The target is a CheW-like domain-containing protein from Heyndrickxia.

Target sequence: MKSNYVIFRVGDNDFGIEIQYVISIEKVTEITCLPQMPDYIKGITNLRGQMKGVIDAATLLFNQSIEIDESTRFLLLDIHQSDIALMVSKTNEILSIDEEEIKPIDSINATSEIFKGVALIDNRMISILNIEKLLSTLDALETVSAVHLG

Starting nanobody, numbered sequentially along the chain: DVQLVESGGGSVQAGGSLRLSCAASGKTPDLLIMGWFRQAPGKEREGVAAGRLGKDKTYYADSVKGRFTVSLDNAENTVYLQMNSLKPEDTALYYCAAGSSYQVDSGGNFDVDYWGQGTQVTVSS

In silico complex, binder last:
Amino acid sequence: MKSNYVIFRVGDNDFGIEIQYVISIEKVTEITCLPQMPDYIKGITNLRGQMKGVIDAATLLFNQSIEIDESTRFLLLDIHQSDIALMVSKTNEILSIDEEEIKPIDSINATSEIFKGVALIDNRMISILNIEKLLSTLDALETVSAVHLG
Amino acid sequence: DVQLVESGGGSVQAGGSLRLSCAASGKTPDLLIMGWFRQAPGKEREGVAAGRLGKDKTYYADSVKGRFTVSLDNAENTVYLQMNSLKPEDTALYYCAAGSSYQVDSGGNFDVDYWGQGTQVTVSS
Repeated sequence: MKSNYVIFRVGDNDFGIEIQYVISIEKVTEITCLPQMPDYIKGITNLRGQMKGVIDAATLLFNQSIEIDESTRFLLLDIHQSDIALMVSKTNEILSIDEEEIKPIDSINATSEIFKGVALIDNRMISILNIEKLLSTLDALETVSAVHLG
Repeated sequence: DVQLVESGGGSVQAGGSLRLSCAASGKTPDLLIMGWFRQAPGKEREGVAAGRLGKDKTYYADSVKGRFTVSLDNAENTVYLQMNSLKPEDTALYYCAAGSSYQVDSGGNFDVDYWGQGTQVTVSS
């Protein structure tokens, strides 16, 4: 059984999320910072006339910040009423990956919940995220949604 | 920095067939949808058919369902339109279109980030 994944980079690392969660891939637009939010909440931005909360993937995953450049992208996600954009270092491709090629991570509980596993494709190690689970652990997402609606 | 190159337009008698193709080049990793729009003389540009890269479902305007087939070659970022049973009312300038959003309506309209130059299709009775 093969499924399609959007492959992207955060720093020097490759990640994938299931294509069903991706609405669009956008160039970075101006981000307005929100005061008193966790570091992974970069702020809010206007995407195609609608305000979206921006999560910095490097802060979320590595407690680092993405250096914004011409390759930086927002992945607009079909999660939390589609009001979340994940900022990533670049997008690479769409890959079809056989589920049997995704090797589960048998480790600490939190890691096993936010990753479906790791795929080795053409000598590249791609970490497949459980993006719904990852985002469900973030308390600040309700605050971002309230700002979007308010 | 994405360029769309169309081919395959021309003139054909009613009932005939044409196949359009359009290849995307340049910075294509952000493309999620490709398709075709058309503009007949004196009318607004309208969606004809669209396919989403990496997904199976295709979308068609009601006026072309059953006659036109859109297909995608994900590896080459190429979209095709097979037009069968052509009618004079299909005469229009056909535009290849591509976008970075999967959102598309039931008639094949989507937010277009890149347009081709257009290729003329003329169907005589």

All structures and binding effects described here are computed predictions, not measurements.

The P29L+S101T+Y114F variant should bind the target far less tightly than the starting design, which is the first reference. In the reference, CDR1 Pro29 rests against target Asn92, while CDR3 Ser101 and Tyr114 only graze the target. The variant has no reliable modelled pose, so the loss cannot be traced to one mutation.

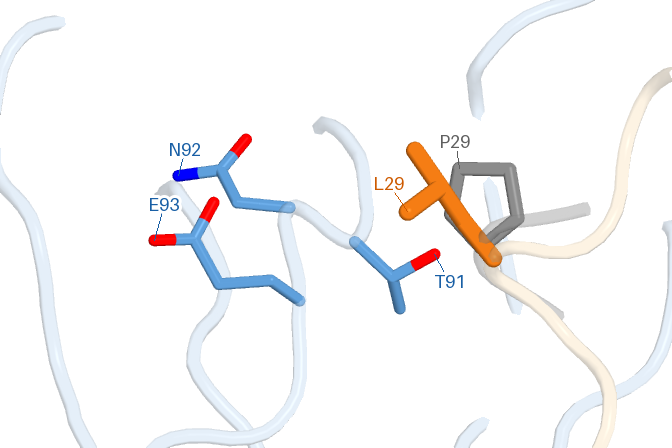
P29L beside target Thr91, Asn92 and Glu93, with the old side chain gray, the new one orange and target residues blue. The close-ups each come from a single predicted structure, whose polar contacts are dashed; the discussion ignores those that don't recur across predictions.

With P29S+S100V+D113W, predicted binding deteriorates sharply relative to the reference. CDR3 Ser100 hydrogen-bonds to the backbone of target Ile25 and to target Arg48, which also forms a salt bridge with binder Asp113. Valine has no hydroxyl and tryptophan no charge, so lost polar contacts may contribute, though no dependable pose is available to confirm it.

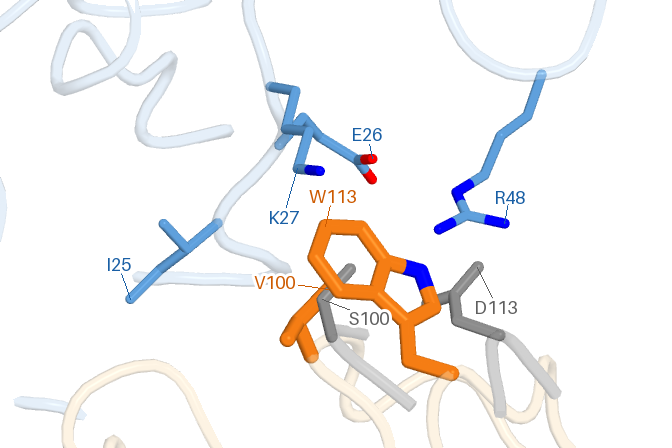
S100V and D113W with target Ile25, Glu26, Lys27 and Arg48.

Here is what G54D+Y102F does in the model: it lowers affinity greatly. In the reference, the backbone of CDR2 Gly54 hydrogen-bonds to target Asn4. CDR3 Tyr102 lies against target Ile19 and pairs its backbone with target Ile23. The variant cannot be placed with confidence, but a carboxylate at position 54 may be unwelcome so close to the hydrophobic target residues Ile19 and Ile94.

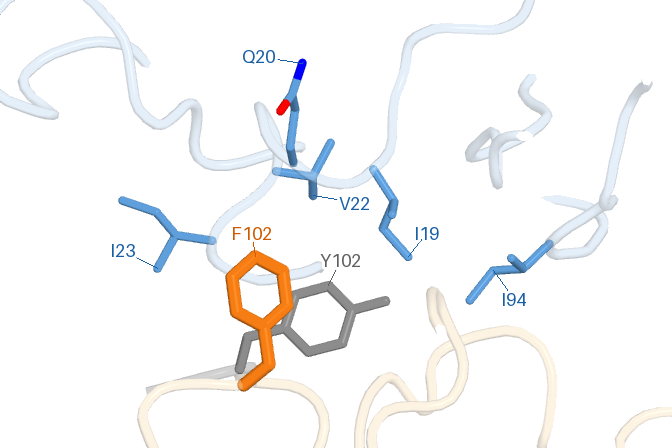
Y102F among target Ile19, Val22, Ile23 and Ile94.

For G54S+S100N+Y114H, the model expects binding to fall. Binder Ser54 loses the hydrogen bond to target Asn4 and only brushes Ile19. Binder Asn100 keeps the bonds to the target's Ile25 backbone but not the one to Arg48, and binder His114 has no lasting contact. Elsewhere, binder Ser101 settles against target Ser24, while binder Asp30 stops packing against target Arg73. The small losses together may outweigh the gain.

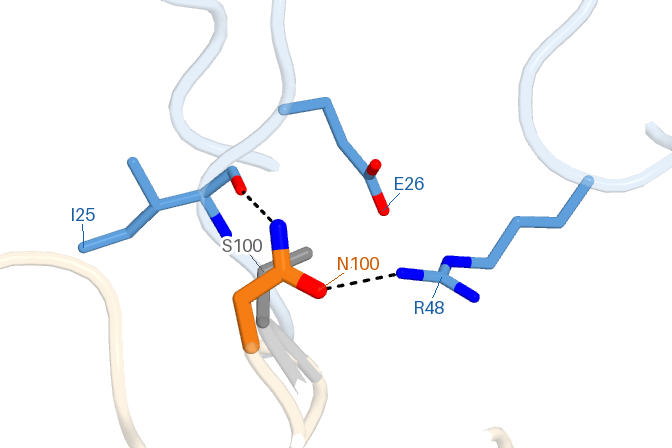
S100N with target Ile25, Glu26 and Arg48.

Consider L32M, which is predicted to worsen binding severely. CDR1 Leu32 sits against Ser24 and Ile25 on a target strand, and with methionine the model finds no convincing pose. This mutation stands alone, so the effect is its own. Both side chains are hydrophobic, which suggests that the site depends on leucine's branched shape and tolerates a longer, more flexible chain poorly.

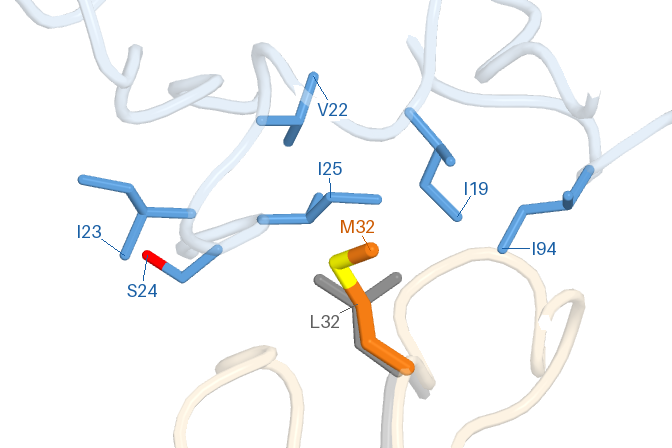
L32M with target Ile23, Ser24 and Ile25.

Next is G54V+S101D, whose predicted consequence is much weaker binding. No trustworthy pose emerges. Branched valine could strain the loop where binder Gly54 bonds to target Asn4. Aspartate puts a charge where binder Ser101 lightly touches target Ile23, Ser24 and Arg48, and it may be costly to bury there. Either could be responsible.

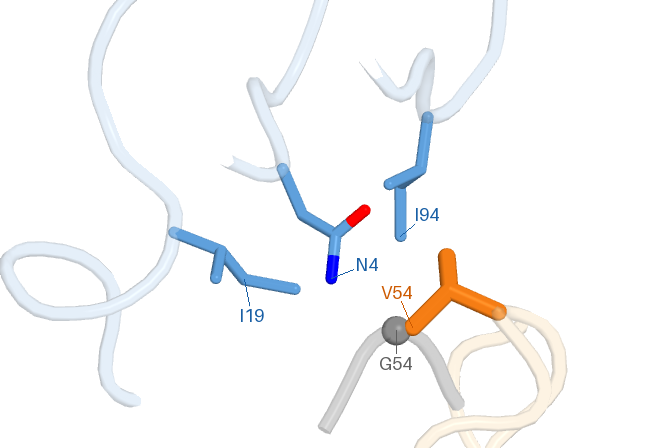
G54V near target Asn4, Ile19 and Ile94.

The S101F+Y102W variant should bind far less tightly than the reference. It enlarges neighbouring CDR3 residues just where the backbones of binder Ser100 and Tyr102 pair with target Ile25 and Ile23. Such pairing requires close approach, which the larger rings may obstruct, although the modelled complex is too uncertain to show this.

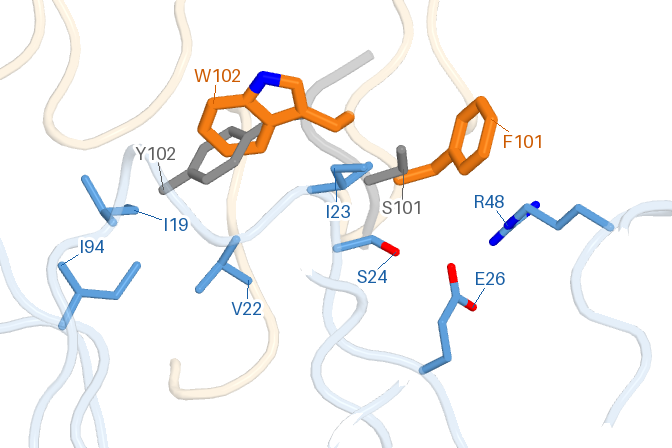
S101F and Y102W with target Ile19, Ile23, Ser24 and Arg48.

With L32V+Y102R, predicted binding deteriorates greatly, again without a credible pose. Valine shortens the binder side chain that reaches target Ser24 and Ile25, and arginine replaces the ring against target Ile19 with a flexible, charged group. Both plausibly weaken hydrophobic packing. The starting design remains the reference.

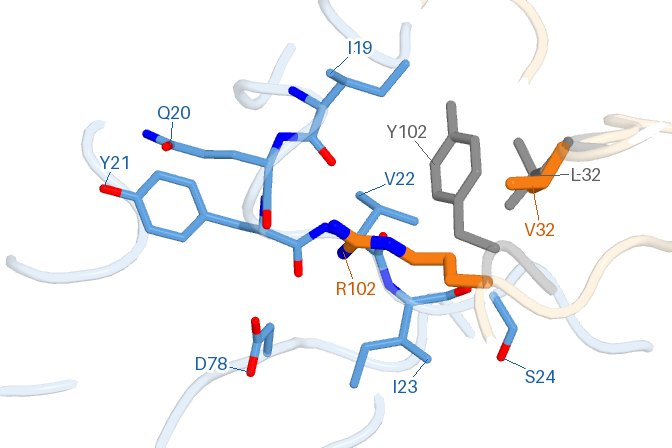
L32V and Y102R, laid onto the earlier design's pose, with target Ile19, Val22, Ile23 and Ser24.

Here is what G54Y+Y102F+D111R does in the model: it raises affinity, and the variant becomes the reference. Binder Tyr54 lies across target Asn4, Ile19 and Ile94, a surface that glycine has no side chain to cover. Binder Phe102 keeps its backbone pairing with target Ile23 and now nestles against Val22 and Ile23 as well as Ile19. In CDR3, Arg111 trades aspartate's salt bridge with target Arg48 for one with target Glu26, while lying against Arg48 despite their like charges.

Binder Ser101 also gains contact with target Ser24. Against these gains, binder Asp30 and Lys55 lose their packing with target Arg73 and Ile19 respectively, and binder Ser100 loses its bond to target Arg48. Better coverage of the hydrophobic patch is a plausible explanation, but no mutation is isolated. Y102F also appears in the much weaker G54D+Y102F, so its accompanying mutations evidently matter.

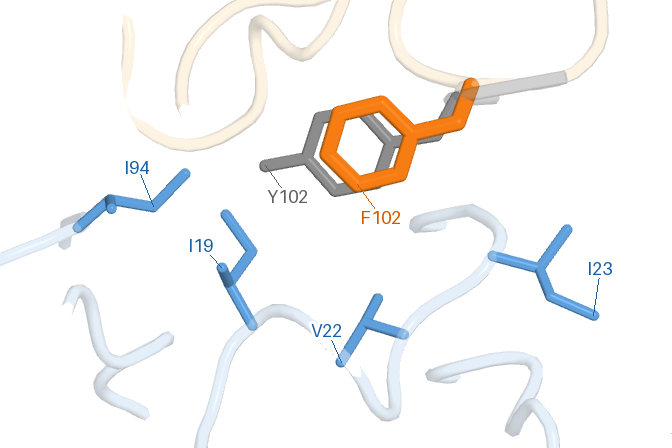
Y102F with target Ile19, Val22, Ile23 and Ile94.

For K55N, the model expects binding to fall. CDR2 Lys55 only skims target Ile19, Gln20 and Val22, but the shorter asparagine keeps no steady contact at all, and binder Ser101 loses its packing against target Ser24. The long lysine side chain may help seat the binder more than its light contacts suggest.

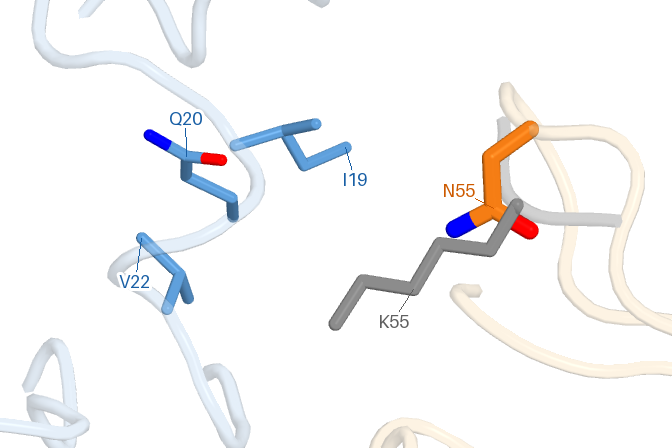
K55N near target Ile19, Gln20 and Val22.

Consider P29A, which is predicted to improve binding and is carried into the reference. Proline and alanine at this CDR1 position both make only glancing contact with target Ile25 and the stretch from Thr91 to Ile94, so the contacts do not explain the gain. Removing the proline ring may let the loop settle more comfortably.

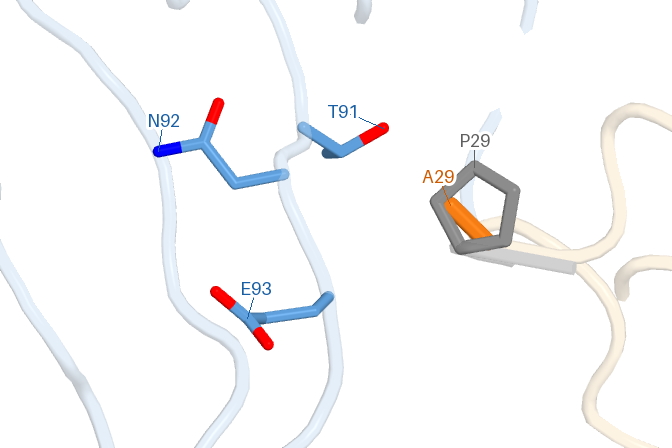
P29A beside target Thr91, Asn92 and Glu93.

Next is A29R+D30M+R111Y, whose predicted consequence is weaker binding. Binder Arg29 adds hydrogen bonds to the backbone of target Thr91 and Asn92. Binder Met30 rests against target Ile25 and Arg73, but gives up aspartate's salt bridge with Arg73 and hydrogen bond to Thr91. Binder Tyr111 stays against target Arg48 without the salt bridge to Glu26, while binder Asp113 picks up a bridge to Arg48. The new contacts apparently do not repay the lost ones.

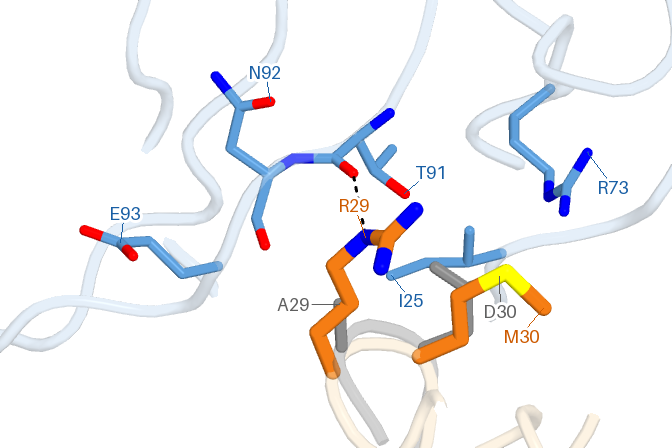
A29R and D30M with target Ile25, Arg73, Thr91 and Asn92.

The D30I+R111Y variant should bind less tightly than the reference. Binder Ile30 contacts target Ile25, Glu93 and Ile94, but its side chain cannot bond to Arg73 or Thr91. Binder Tyr111 again touches target Arg48 and forfeits the Glu26 salt bridge. Added nonpolar contact seems a poor substitute for these charge pairs, though their separate contributions are unknown.

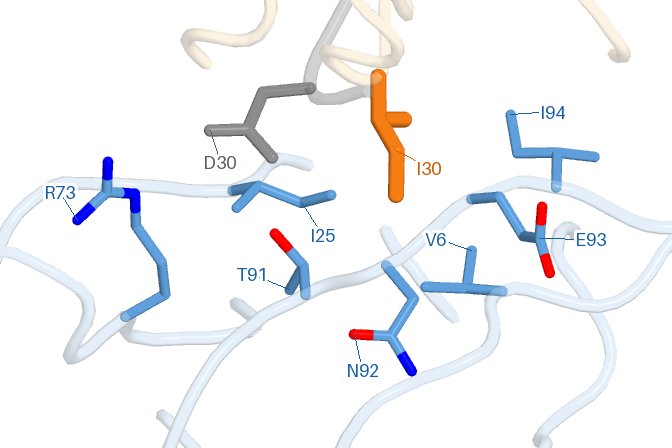
D30I with target Ile25, Arg73, Thr91, Glu93 and Ile94.

With L32W+Y54A+F102W, predicted binding deteriorates sharply, and the model cannot settle on a pose. Alanine removes the binder ring that covers target Asn4, Ile19 and Ile94. The tryptophans add bulk where binder Leu32 and Phe102 already fit against the target's Ile23 to Ile25 strand. A gap in one place and crowding in the others would be a reasonable explanation.

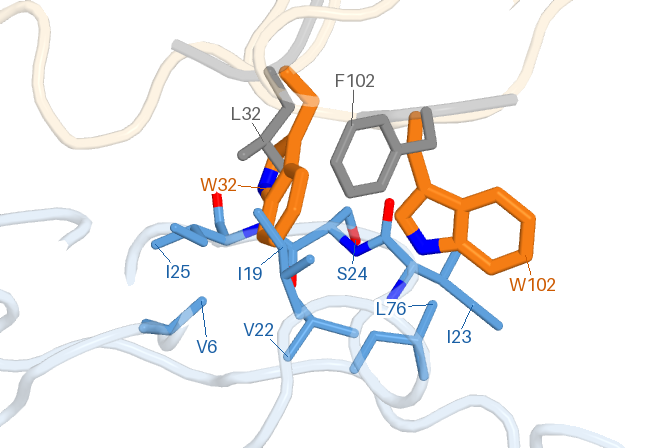
L32W and F102W, laid onto the earlier design's pose, with target Ile19, Ile23, Ser24 and Ile25.

Here is what A29N+K55N+S100L does in the model: it lowers affinity greatly and leaves the pose unresolved. K55N is already predicted to be unfavourable alone. In addition, leucine cannot make the side-chain hydrogen bond from binder position 100 to the target's Ile25 backbone, which serine and asparagine both supply. Any effect of binder Asn29, near target Asn92, cannot be separated out.

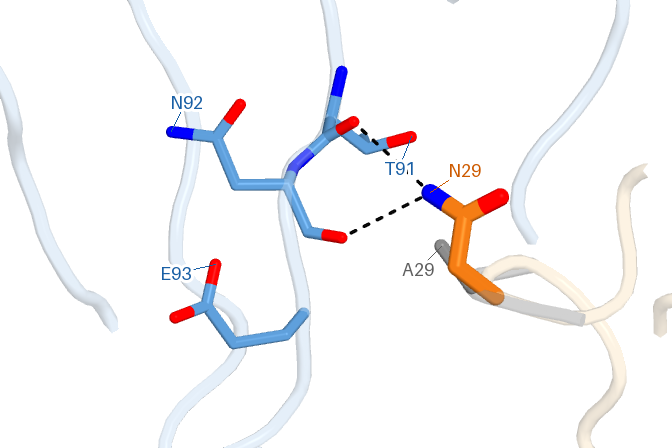
A29N beside target Thr91, Asn92 and Glu93.

For D30Q+R111N, the model expects binding to fall. Binder Gln30 still touches target Ile25 but loses the bonds to Arg73 and Thr91. Binder Asn111 lies against target Arg48 with no salt bridge to Glu26, and binder Asp113 again pairs with Arg48. Neutral polar side chains do not rescue these positions, which suggests that charge matters in at least one of them.

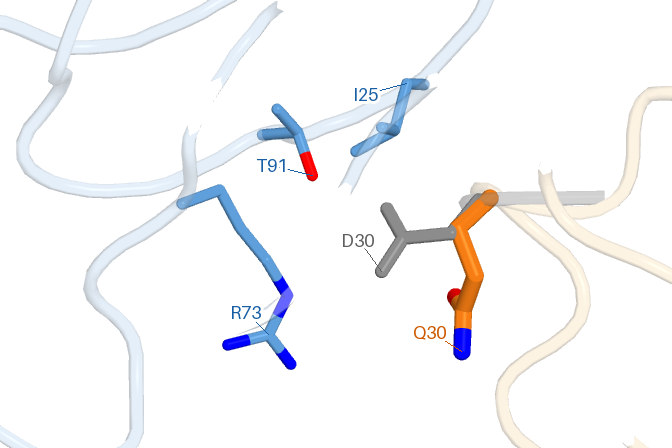
D30Q with target Ile25, Arg73 and Thr91.

Consider D30E+S106E, which is predicted to improve binding and becomes the reference. Binder Glu30 keeps the salt bridge with target Arg73 and the hydrogen bond to Thr91, and its longer chain now packs against both as well as Ile25. CDR3 position 106 has no persistent target contact as either serine or glutamate. The contacts therefore point to Glu30, although an indirect contribution from Glu106 cannot be excluded.

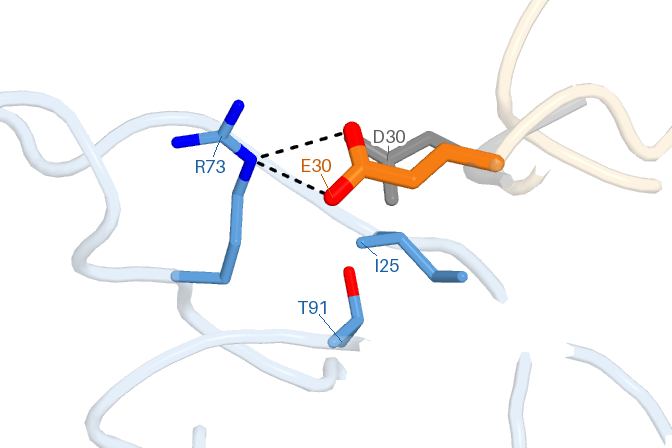
D30E with target Ile25, Arg73 and Thr91.

The best design overall is P29A+D30E+G54Y+Y102F+S106E+D111R. It has a confidently modelled interface and is predicted to bind far better than the starting nanobody.

Final sequence: DVQLVESGGGSVQAGGSLRLSCAASGKTAELLIMGWFRQAPGKEREGVAAGRLYKDKTYYADSVKGRFTVSLDNAENTVYLQMNSLKPEDTALYYCAAGSSFQVDEGGNFRVDYWGQGTQVTVSS

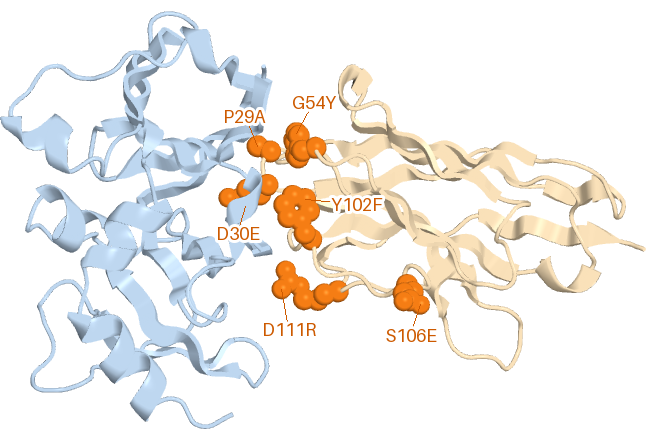
The whole final complex, with the target pale blue, the binder pale orange and side chains that differ from the start shown as orange spheres.

The predictions favour a binder that pairs its CDR3 backbone with the target strand at Ile23 and Ile25, through binder positions 102 and 100. Position 100 seems to need a small hydrogen-bonding side chain such as serine. The favoured design also keeps Ser101 against target Ser24 and Gln103 against target Ile23. Leucine at binder position 32, against target Ser24 and Ile25, is best left alone, since even methionine is predicted to be very costly.

Around target Ile19 and Ile94, the predictions favour aromatic cover from binder Tyr54 and Phe102, with Lys55 retained beside them. They also favour complementary charges: binder Glu30 facing target Arg73 and Thr91, and binder Arg111 reaching target Glu26. At binder position 29, alanine is preferred to proline.

The changes to avoid are tryptophan at binder position 32 or 102, bulk or charge at 101, nonpolar side chains at 100, and neutral replacements at 30 and 111. These warnings come from combined mutations, so they are less certain than the single-mutation predictions at positions 29, 32 and 55.